Target, tRNA threonylcarbamoyladenosine biosynthesis protein TsaE from Bacteroidota: MEITIKSLDTIHEAAKEFIKGMGKGKVFAFYGKMGAGKTTFIKALCEVLGVEDVITSPTFSLINEYTDGQGNPIYHFDFYRIKKLEEVYDMGYEDYFYSGCLCLLEWPELIEGILPEDVVKITIEEQADGTRKLVCS

Starting antibody Fv (chains H: and L:, each numbered sequentially; unprefixed residues are the target's): VH: EVQLVESGGGLVQPGGSLRLSCAASGFNFSNKAMNWVRQAPGKGLEWVANITWNGSATYYVDSVRGRFTISRDNAKNSLYLQMNSLRAEDTAVYYCARFHYGYSGGKPVVQFYWGQGTLVTVSS VL: DIQMTQSPSTLSASVGDRVTITCRASQSVVNFLAWYQQKPRKAPKLLIYKASSLQSGVPSRFSGSGSGTEFTLTISSLQPDDFATYYCQQFGLVLYTFGGGTKVEIK

The two are predicted to dock like this:
Amino acid sequence: MEITIKSLDTIHEAAKEFIKGMGKGKVFAFYGKMGAGKTTFIKALCEVLGVEDVITSPTFSLINEYTDGQGNPIYHFDFYRIKKLEEVYDMGYEDYFYSGCLCLLEWPELIEGILPEDVVKITIEEQADGTRKLVCS
Amino acid sequence: EVQLVESGGGLVQPGGSLRLSCAASGFNFSNKAMNWVRQAPGKGLEWVANITWNGSATYYVDSVRGRFTISRDNAKNSLYLQMNSLRAEDTAVYYCARFHYGYSGGKPVVQFYWGQGTLVTVSS
Amino acid sequence: DIQMTQSPSTLSASVGDRVTITCRASQSVVNFLAWYQQKPRKAPKLLIYKASSLQSGVPSRFSGSGSGTEFTLTISSLQPDDFATYYCQQFGLVLYTFGGGTKVEIK
């Protein structure tokens, strides 16, 4: 699956297209450089799913929990600042990754060895013309 | 059958360069993070480098940082290690490897794959 | 980086002996630790993953225990095929470091 995000004005349309393509996937790992638009896209995705909470990257807390428009939890992770594997374990990451609930992971690179086998890996890259290209594995 | 086949090893002088290749088959290489591991003669295993499935992030042991570059070509199911400014202490057998544990369908999926290695000798 | 310290570096044993090898991590790796067996001129073979889970096809005389920073590989009754070098490895957090190895030799 490949999605083009032309601008912030079209990001919610891109999120709707992503939802159509999600299939049975529950754990989504977002790869890309700082500033590529990972958090911005995750925010748009959550908004389309009916989340009314303020959506920000949980860089220091490791995890934020939101409720979608149907009452289902959405778990939003940011592993950018992890220094110890205990931080990931003590938060109970297996309870989230294998919960059957939607999990949105930023900066999964450090924990590649323990990601779910059925994780959907996603790249967001800024293009030369300023648009973003989202490619799923 | 999972296979990892390394190639490109050989004899090289200090300060020289060498490029290693690893051909992967029997699994979905293009969505998997991969590693290089080396073993000096008579010594233990040393992790050298890691690359994410799409190449967006790379990691290196300190002793090779700035001299070695890990890369991949997912269309060719191939992993590479470009080794520059080689030193005598880089002499080793180099292994292509994967280290992963997870679940699918309630069953553990254990992916600890190793190639047979390729020998690099750095000597005058 | 997580440093893995393995002991002993060399161990002499006889067939039938109980063999114990230890691995210590400089910080907790929880249970994301693997044990390997390696014979000369061969690639390492996975014995134990997740600290205590036996890999398919590995004899039941091999067992792993521990969590956090201290781990043990045990061979309950050493067989001729078990004279080899053994390594621990953490795989939970990149950089995936190895222990220094334990060579098990015939007495």

All structures and outcomes here are model predictions, untested by experiment.

## Variant 1

Problem: In which direction do H:K32Q, H:N54Y, H:H100I and H:Y103K together push predicted binding?

Solution: Downward. The changes span all three heavy-chain CDRs. Neither the starting design nor this variant docks reliably, so contacts cannot explain the drop.

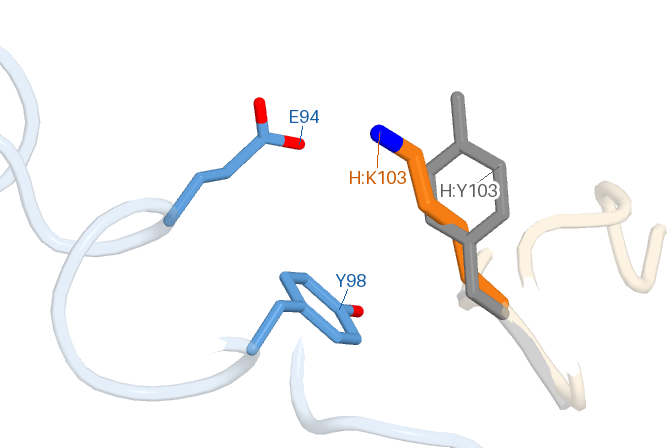
H:Y103K near Glu94 and Tyr98, with the old side chain gray, the new one orange and target residues blue. These views use one predicted model apiece and draw its polar contacts as dashes; the text goes by what most predictions agree on, which may be fewer bonds.

## Variant 2

Problem: H:G102D: keep or toss, binding-wise?

Solution: Toss; predicted binding worsens. A flexible CDR-H3 glycine becomes an acid, but the binder's placement stays uncertain and the cause is unclear.

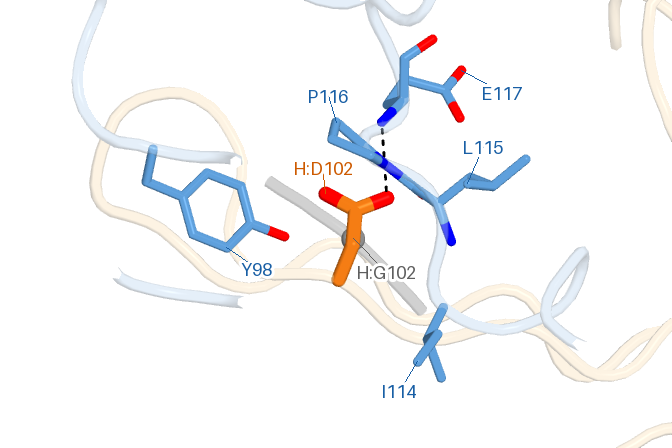
H:G102D with Tyr98 and the Ile114–Glu117 stretch.

## Variant 3

Problem: Does H:Y101F weaken or strengthen the modelled association with the target?

Solution: It strengthens it, and this variant becomes the parent sequence. The binder now docks in a defined way, with CDR-H3's H:Phe101 forming a backbone-to-backbone hydrogen bond to Gly113 in a target loop. Tyrosine has the same backbone, so that bond does not explain why removing the hydroxyl helps.

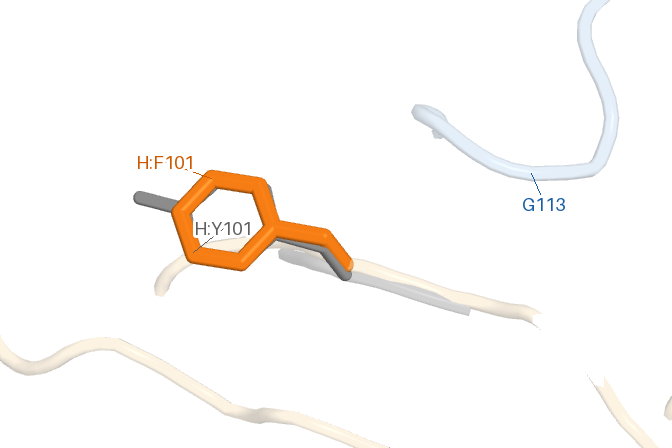
H:Y101F beside Gly113.

## Variant 4

Problem: With H:Phe101 in place, would the binder bind better or worse after H:G102D?

Solution: Worse, the model suggests. Glycine only grazes Tyr98 and Leu115, whereas aspartate lies against Leu115, Pro116 and Glu117 and hydrogen-bonds to the Glu117 backbone. It also brings two negative charges together. New contacts form elsewhere with Glu112, Ile114 and Lys84, but H:Ser104 leaves Glu117. In this arrangement, repulsion may outweigh the gains.

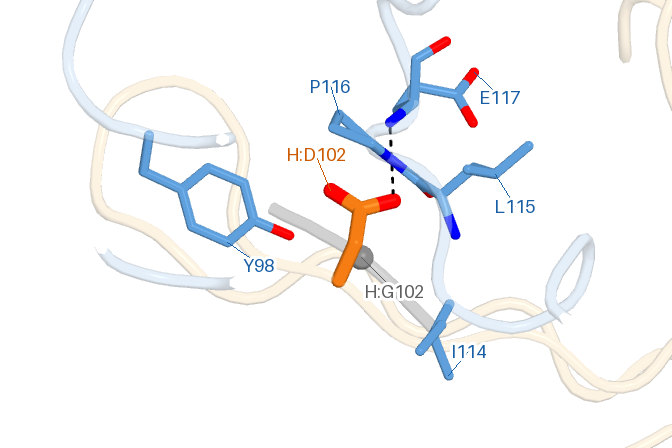
H:G102D alongside Tyr98, Leu115, Pro116 and Glu117.

## Variant 5

Problem: Relative to the parent sequence, would H:F101L, H:G102Y, L:S28N and L:G92R be expected to raise or lower binding?

Solution: Lower it sharply, most likely. The model can no longer place the binder. In the parent sequence, H:Phe101 bonds to Gly113, L:Ser28 rests against Glu86, and L:Gly92 skims Leu85, Leu110, Ile111 and Ile114. A bulky, charged arginine plausibly suits that hydrophobic patch poorly, though no change is tested alone.

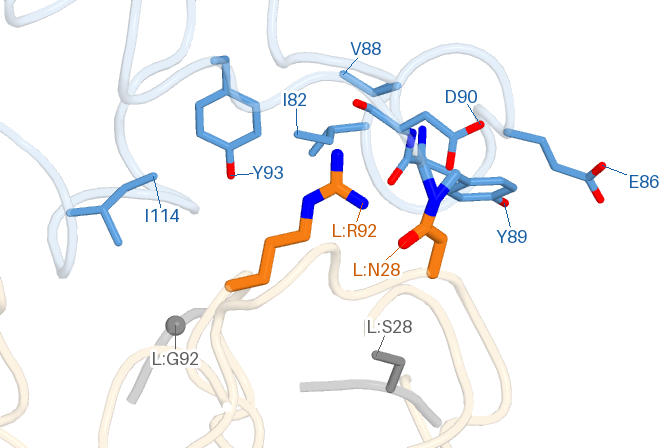
L:G92R and L:S28N near Glu86, Tyr89, Tyr93 and Ile114.

## Variant 6

Problem: Is predicted binding lower or higher after H:K32S, H:W53Y, H:Q111S and L:Y96E?

Solution: Much higher, and all four enter the parent sequence. In CDR-H2, H:Tyr53 keeps tryptophan's contacts with the strand residues Tyr31 and Lys121, gives up Ile122 and Ser137, and adds a hydrogen bond to Thr123.

The other three positions withdraw from the target. H:Lys32 loses its faint contact with Glu117 and Lys121, H:Gln111 its hydrogen bond to Glu117, and L:Tyr96 its bond to the Gly113 backbone. Meanwhile H:Asn31 meets Lys121, H:His100 meets Glu117 and L:Leu93 meets Leu85, while H:Tyr59 leaves Glu109. The binder may be seating better overall, but the credit belongs to the set.

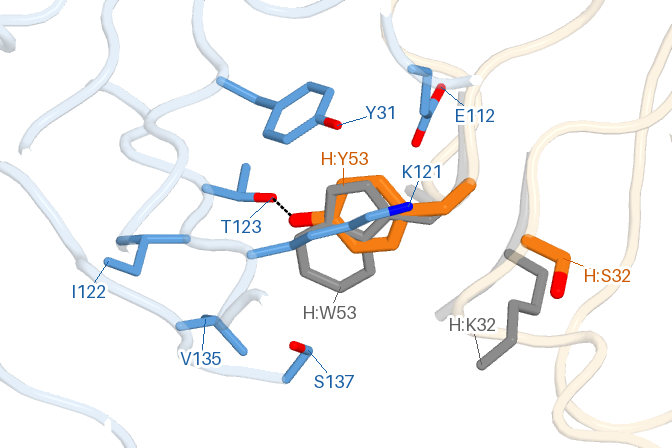
H:W53Y and H:K32S near Tyr31, Lys121, Thr123 and Ser137.

## Variant 7

Problem: In which direction does H:T52G push predicted binding?

Solution: Steeply downward. This CDR-H2 threonine nestles against Tyr31 and Glu109, while glycine makes no lasting contact. Removing the side chain probably leaves a gap and loosens the loop.

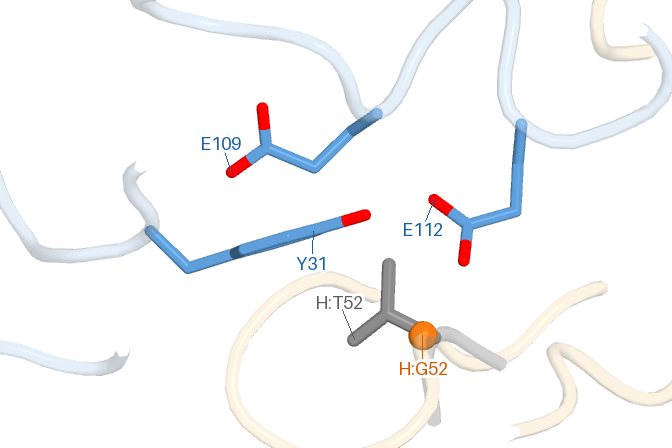
H:T52G with Tyr31, Glu109 and Glu112.

## Variant 8

Problem: H:S32Y, H:Y53W, H:F101Y and L:E96Y: keep or toss, binding-wise?

Solution: Toss; predicted binding worsens. H:Tyr32, H:His100 and the H:Tyr103 backbone all gain hydrogen bonds to Glu117. H:Trp53 adds contacts with Glu112 and Ser137, H:Tyr101 retains the Gly113 bond, and L:Tyr96 brushes Leu110 and Gly113. However, the bond from position H:53 to Thr123 disappears, as does the contact between H:Asn31 and Lys121. Those losses may outweigh the additions, though the four effects cannot be separated.

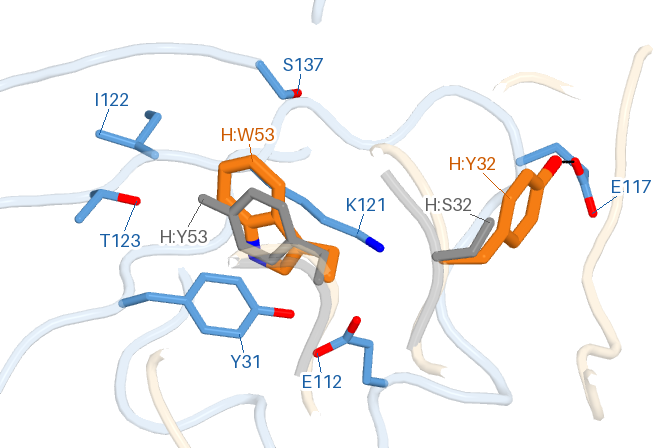
H:Y53W and H:S32Y near Tyr31, Glu112, Glu117, Lys121 and Thr123.

## Variant 9

Problem: Does L:F91I weaken or strengthen the modelled association?

Solution: It weakens it greatly. L:Phe91 in CDR-L3 has no persistent target contact, and isoleucine only just reaches Leu85. Yet H:His100, on the other chain, loses contact with Glu117. The contacts explain little here; the ring may support the binding loops from within the antibody.

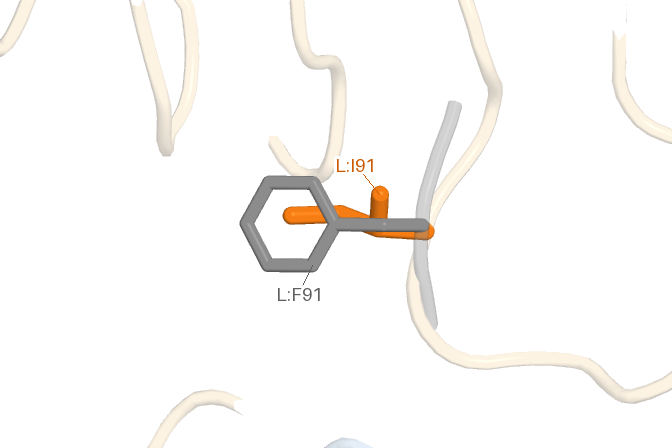
L:F91I, with no target residue near enough to show.

## Variant 10

Problem: On the current parent sequence, would the binder bind better or worse after H:G102D?

Solution: Far better, by prediction, and the change is carried forward. Glycine's slight contact with Tyr98 and Leu115 gives way to aspartate lying against Pro116 and Glu117, still close to a like charge. H:Tyr103 now meets and hydrogen-bonds to the helix residue Glu94, and the H:Tyr53 backbone bonds to Glu112. H:His100 and H:Val109 move off Glu117.

The same change scores a predicted loss in variants 2 and 4, so context matters. With variant 6's changes present, aspartate may shape CDR-H3 so that its neighbour reaches Glu94.

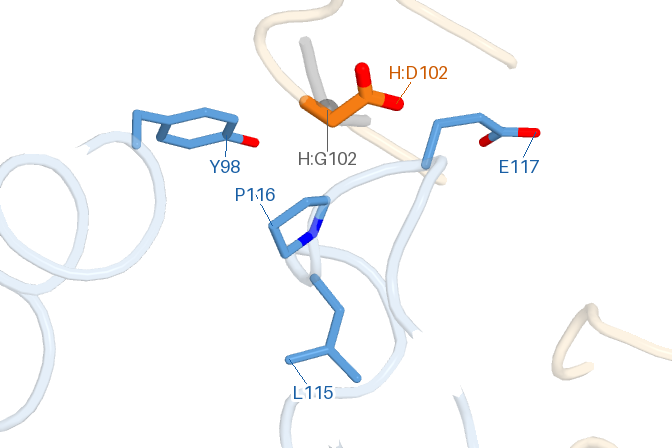
H:G102D beside Tyr98, Leu115, Pro116 and Glu117.

## Variant 11

Problem: Would H:Y53V be expected to raise or lower binding?

Solution: Lower it substantially, most likely. Valine still touches Tyr31, Glu112 and Lys121 and keeps the backbone bond to Glu112, but it cannot hydrogen-bond to Thr123. H:Asn54 takes over contact with Tyr31 from H:Thr52, while H:Asn31 loses its bond to Ser137 and L:Gln27 leaves Lys84. Tyrosine's reach and hydroxyl appear to anchor this side of the interface.

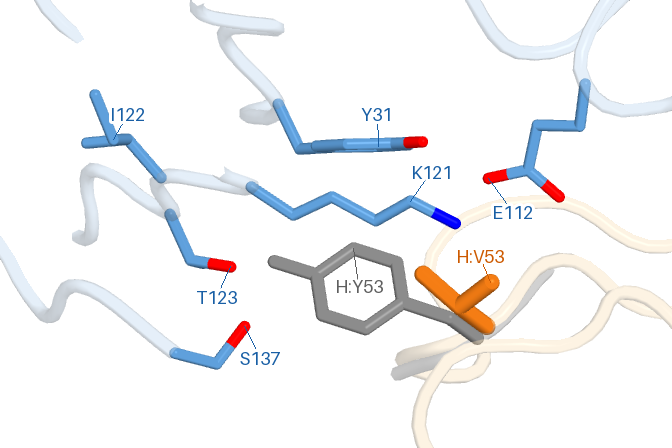
H:Y53V with Tyr31, Glu112, Lys121 and Thr123.

## Variant 12

Problem: Is predicted binding lower or higher after H:S32Y, H:Y53F, H:D102G and L:V94P?

Solution: Much lower. H:Tyr32 gains a hydrogen bond to Glu117, but H:Phe53 lacks the hydroxyl for Thr123, and H:Gly102 gives up Pro116 and Glu117. L:Pro94 still touches Leu110 but loses valine's backbone bond to it, consistent with proline having no amide hydrogen. H:Asn31 also parts from Lys121 and Ser137, and L:Gln27 from Lys84. Any of these losses could contribute.

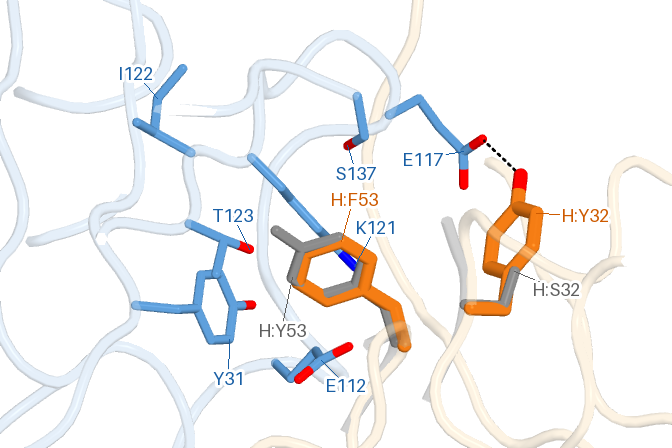
H:Y53F and H:S32Y near Tyr31, Glu117, Lys121 and Thr123.

## Variant 13

Problem: In which direction does H:D102T push predicted binding?

Solution: Downward. Threonine keeps the contacts with Pro116 and Glu117, removes the charge repulsion, and adds hydrogen bonds to Tyr98 and the backbones of Leu115 and Glu117. These contacts do not explain the decline. As in variant 4, extra hydrogen bonds from this position bring no net gain, so loop shape may matter more.

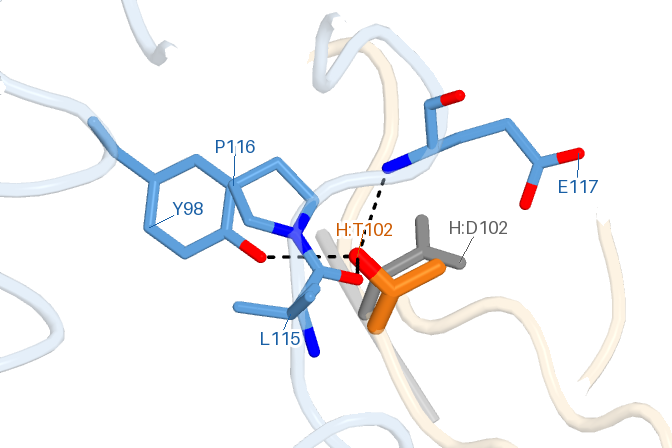
H:D102T with Tyr98, Leu115, Pro116 and Glu117.

## Variant 14

Problem: H:R98P: keep or toss, binding-wise?

Solution: Toss; predicted binding worsens severely. H:Arg98, at the base of CDR-H3, forms a salt bridge with Glu117, and with proline there is no reliable docking. Both the lost charge and a distorted backbone are plausible causes.

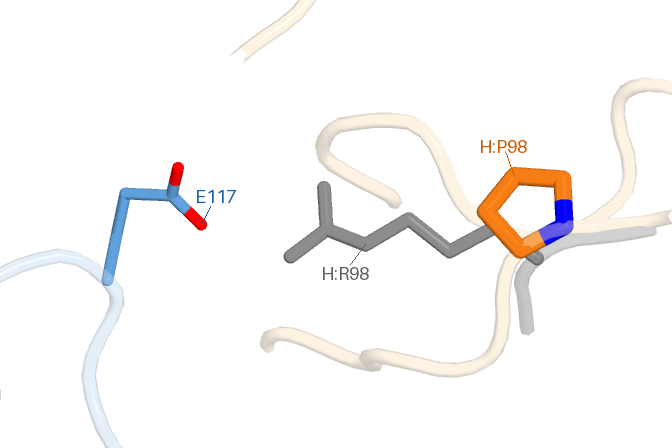
H:R98P near Glu117, with the variant overlaid on the parent sequence's pose.

## Variant 15

Problem: Do H:A33N, H:F101T, H:Y103W and L:G92M weaken or strengthen the modelled association?

Solution: They weaken it greatly, leaving the binder's position unresolved. In the parent sequence, H:Ala33 sits against Glu112, H:Phe101 bonds to Gly113, H:Tyr103 engages Glu94 and Tyr98, and L:Gly92 borders the hydrophobic patch. Three side chains grow, so crowding is possible, but no single change can be blamed.

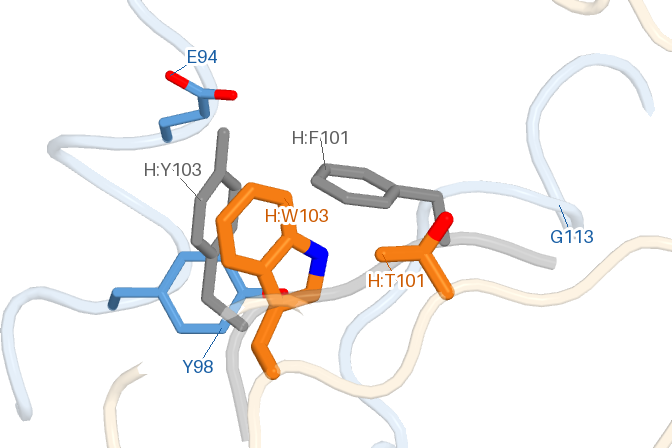
H:Y103W and H:F101T near Glu94, Tyr98 and Gly113, overlaid on the parent sequence's pose.

## The resulting design

Variant 10 is the best overall. It carries H:K32S, H:W53Y, H:Y101F, H:G102D, H:Q111S and L:Y96E, docks confidently, and is predicted to bind far better than the start.

Final sequence: VH: EVQLVESGGGLVQPGGSLRLSCAASGFNFSNSAMNWVRQAPGKGLEWVANITYNGSATYYVDSVRGRFTISRDNAKNSLYLQMNSLRAEDTAVYYCARFHFDYSGGKPVVSFYWGQGTLVTVSS VL: DIQMTQSPSTLSASVGDRVTITCRASQSVVNFLAWYQQKPRKAPKLLIYKASSLQSGVPSRFSGSGSGTEFTLTISSLQPDDFATYYCQQFGLVLETFGGGTKVEIK

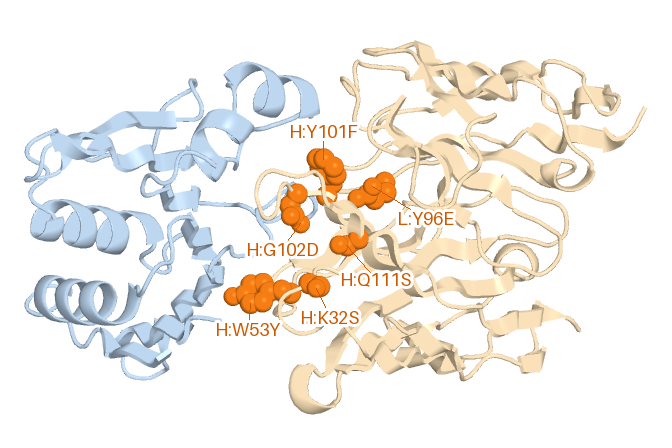
The final complex, with the target pale blue, the binder pale orange and side chains that differ from the start as orange spheres.

The predictions favor a binder that grips the target's Glu109–Glu117 loop and the surfaces on either side. On the strand side, they favor threonine at H:52 against Tyr31, and tyrosine at H:53, whose ring covers Tyr31 and Lys121 while its hydroxyl reaches Thr123. H:Asn31 and H:Asn54 add hydrogen bonds there.

Along the loop, they favor arginine at H:98 to pair with Glu117, phenylalanine at H:101 by Gly113, and valine at L:94 with its backbone free to bond to Leu110. Aspartate is preferred at H:102, but only with the other carried changes present. On the helix side, H:Tyr103 and L:Lys50 engage Glu94, while hydrophobic L:Val30, L:Phe32 and L:Leu93 cover Leu85, Tyr89, Tyr93 and Ile114.

The models disfavor shrinking H:52 or H:53, proline at H:98, and replacing the L:Phe91 ring with isoleucine. Larger residues at L:92 and proline at L:94 are suspect too, though tried only in combinations. Extra hydrogen bonds around Glu117 do not by themselves improve predicted binding.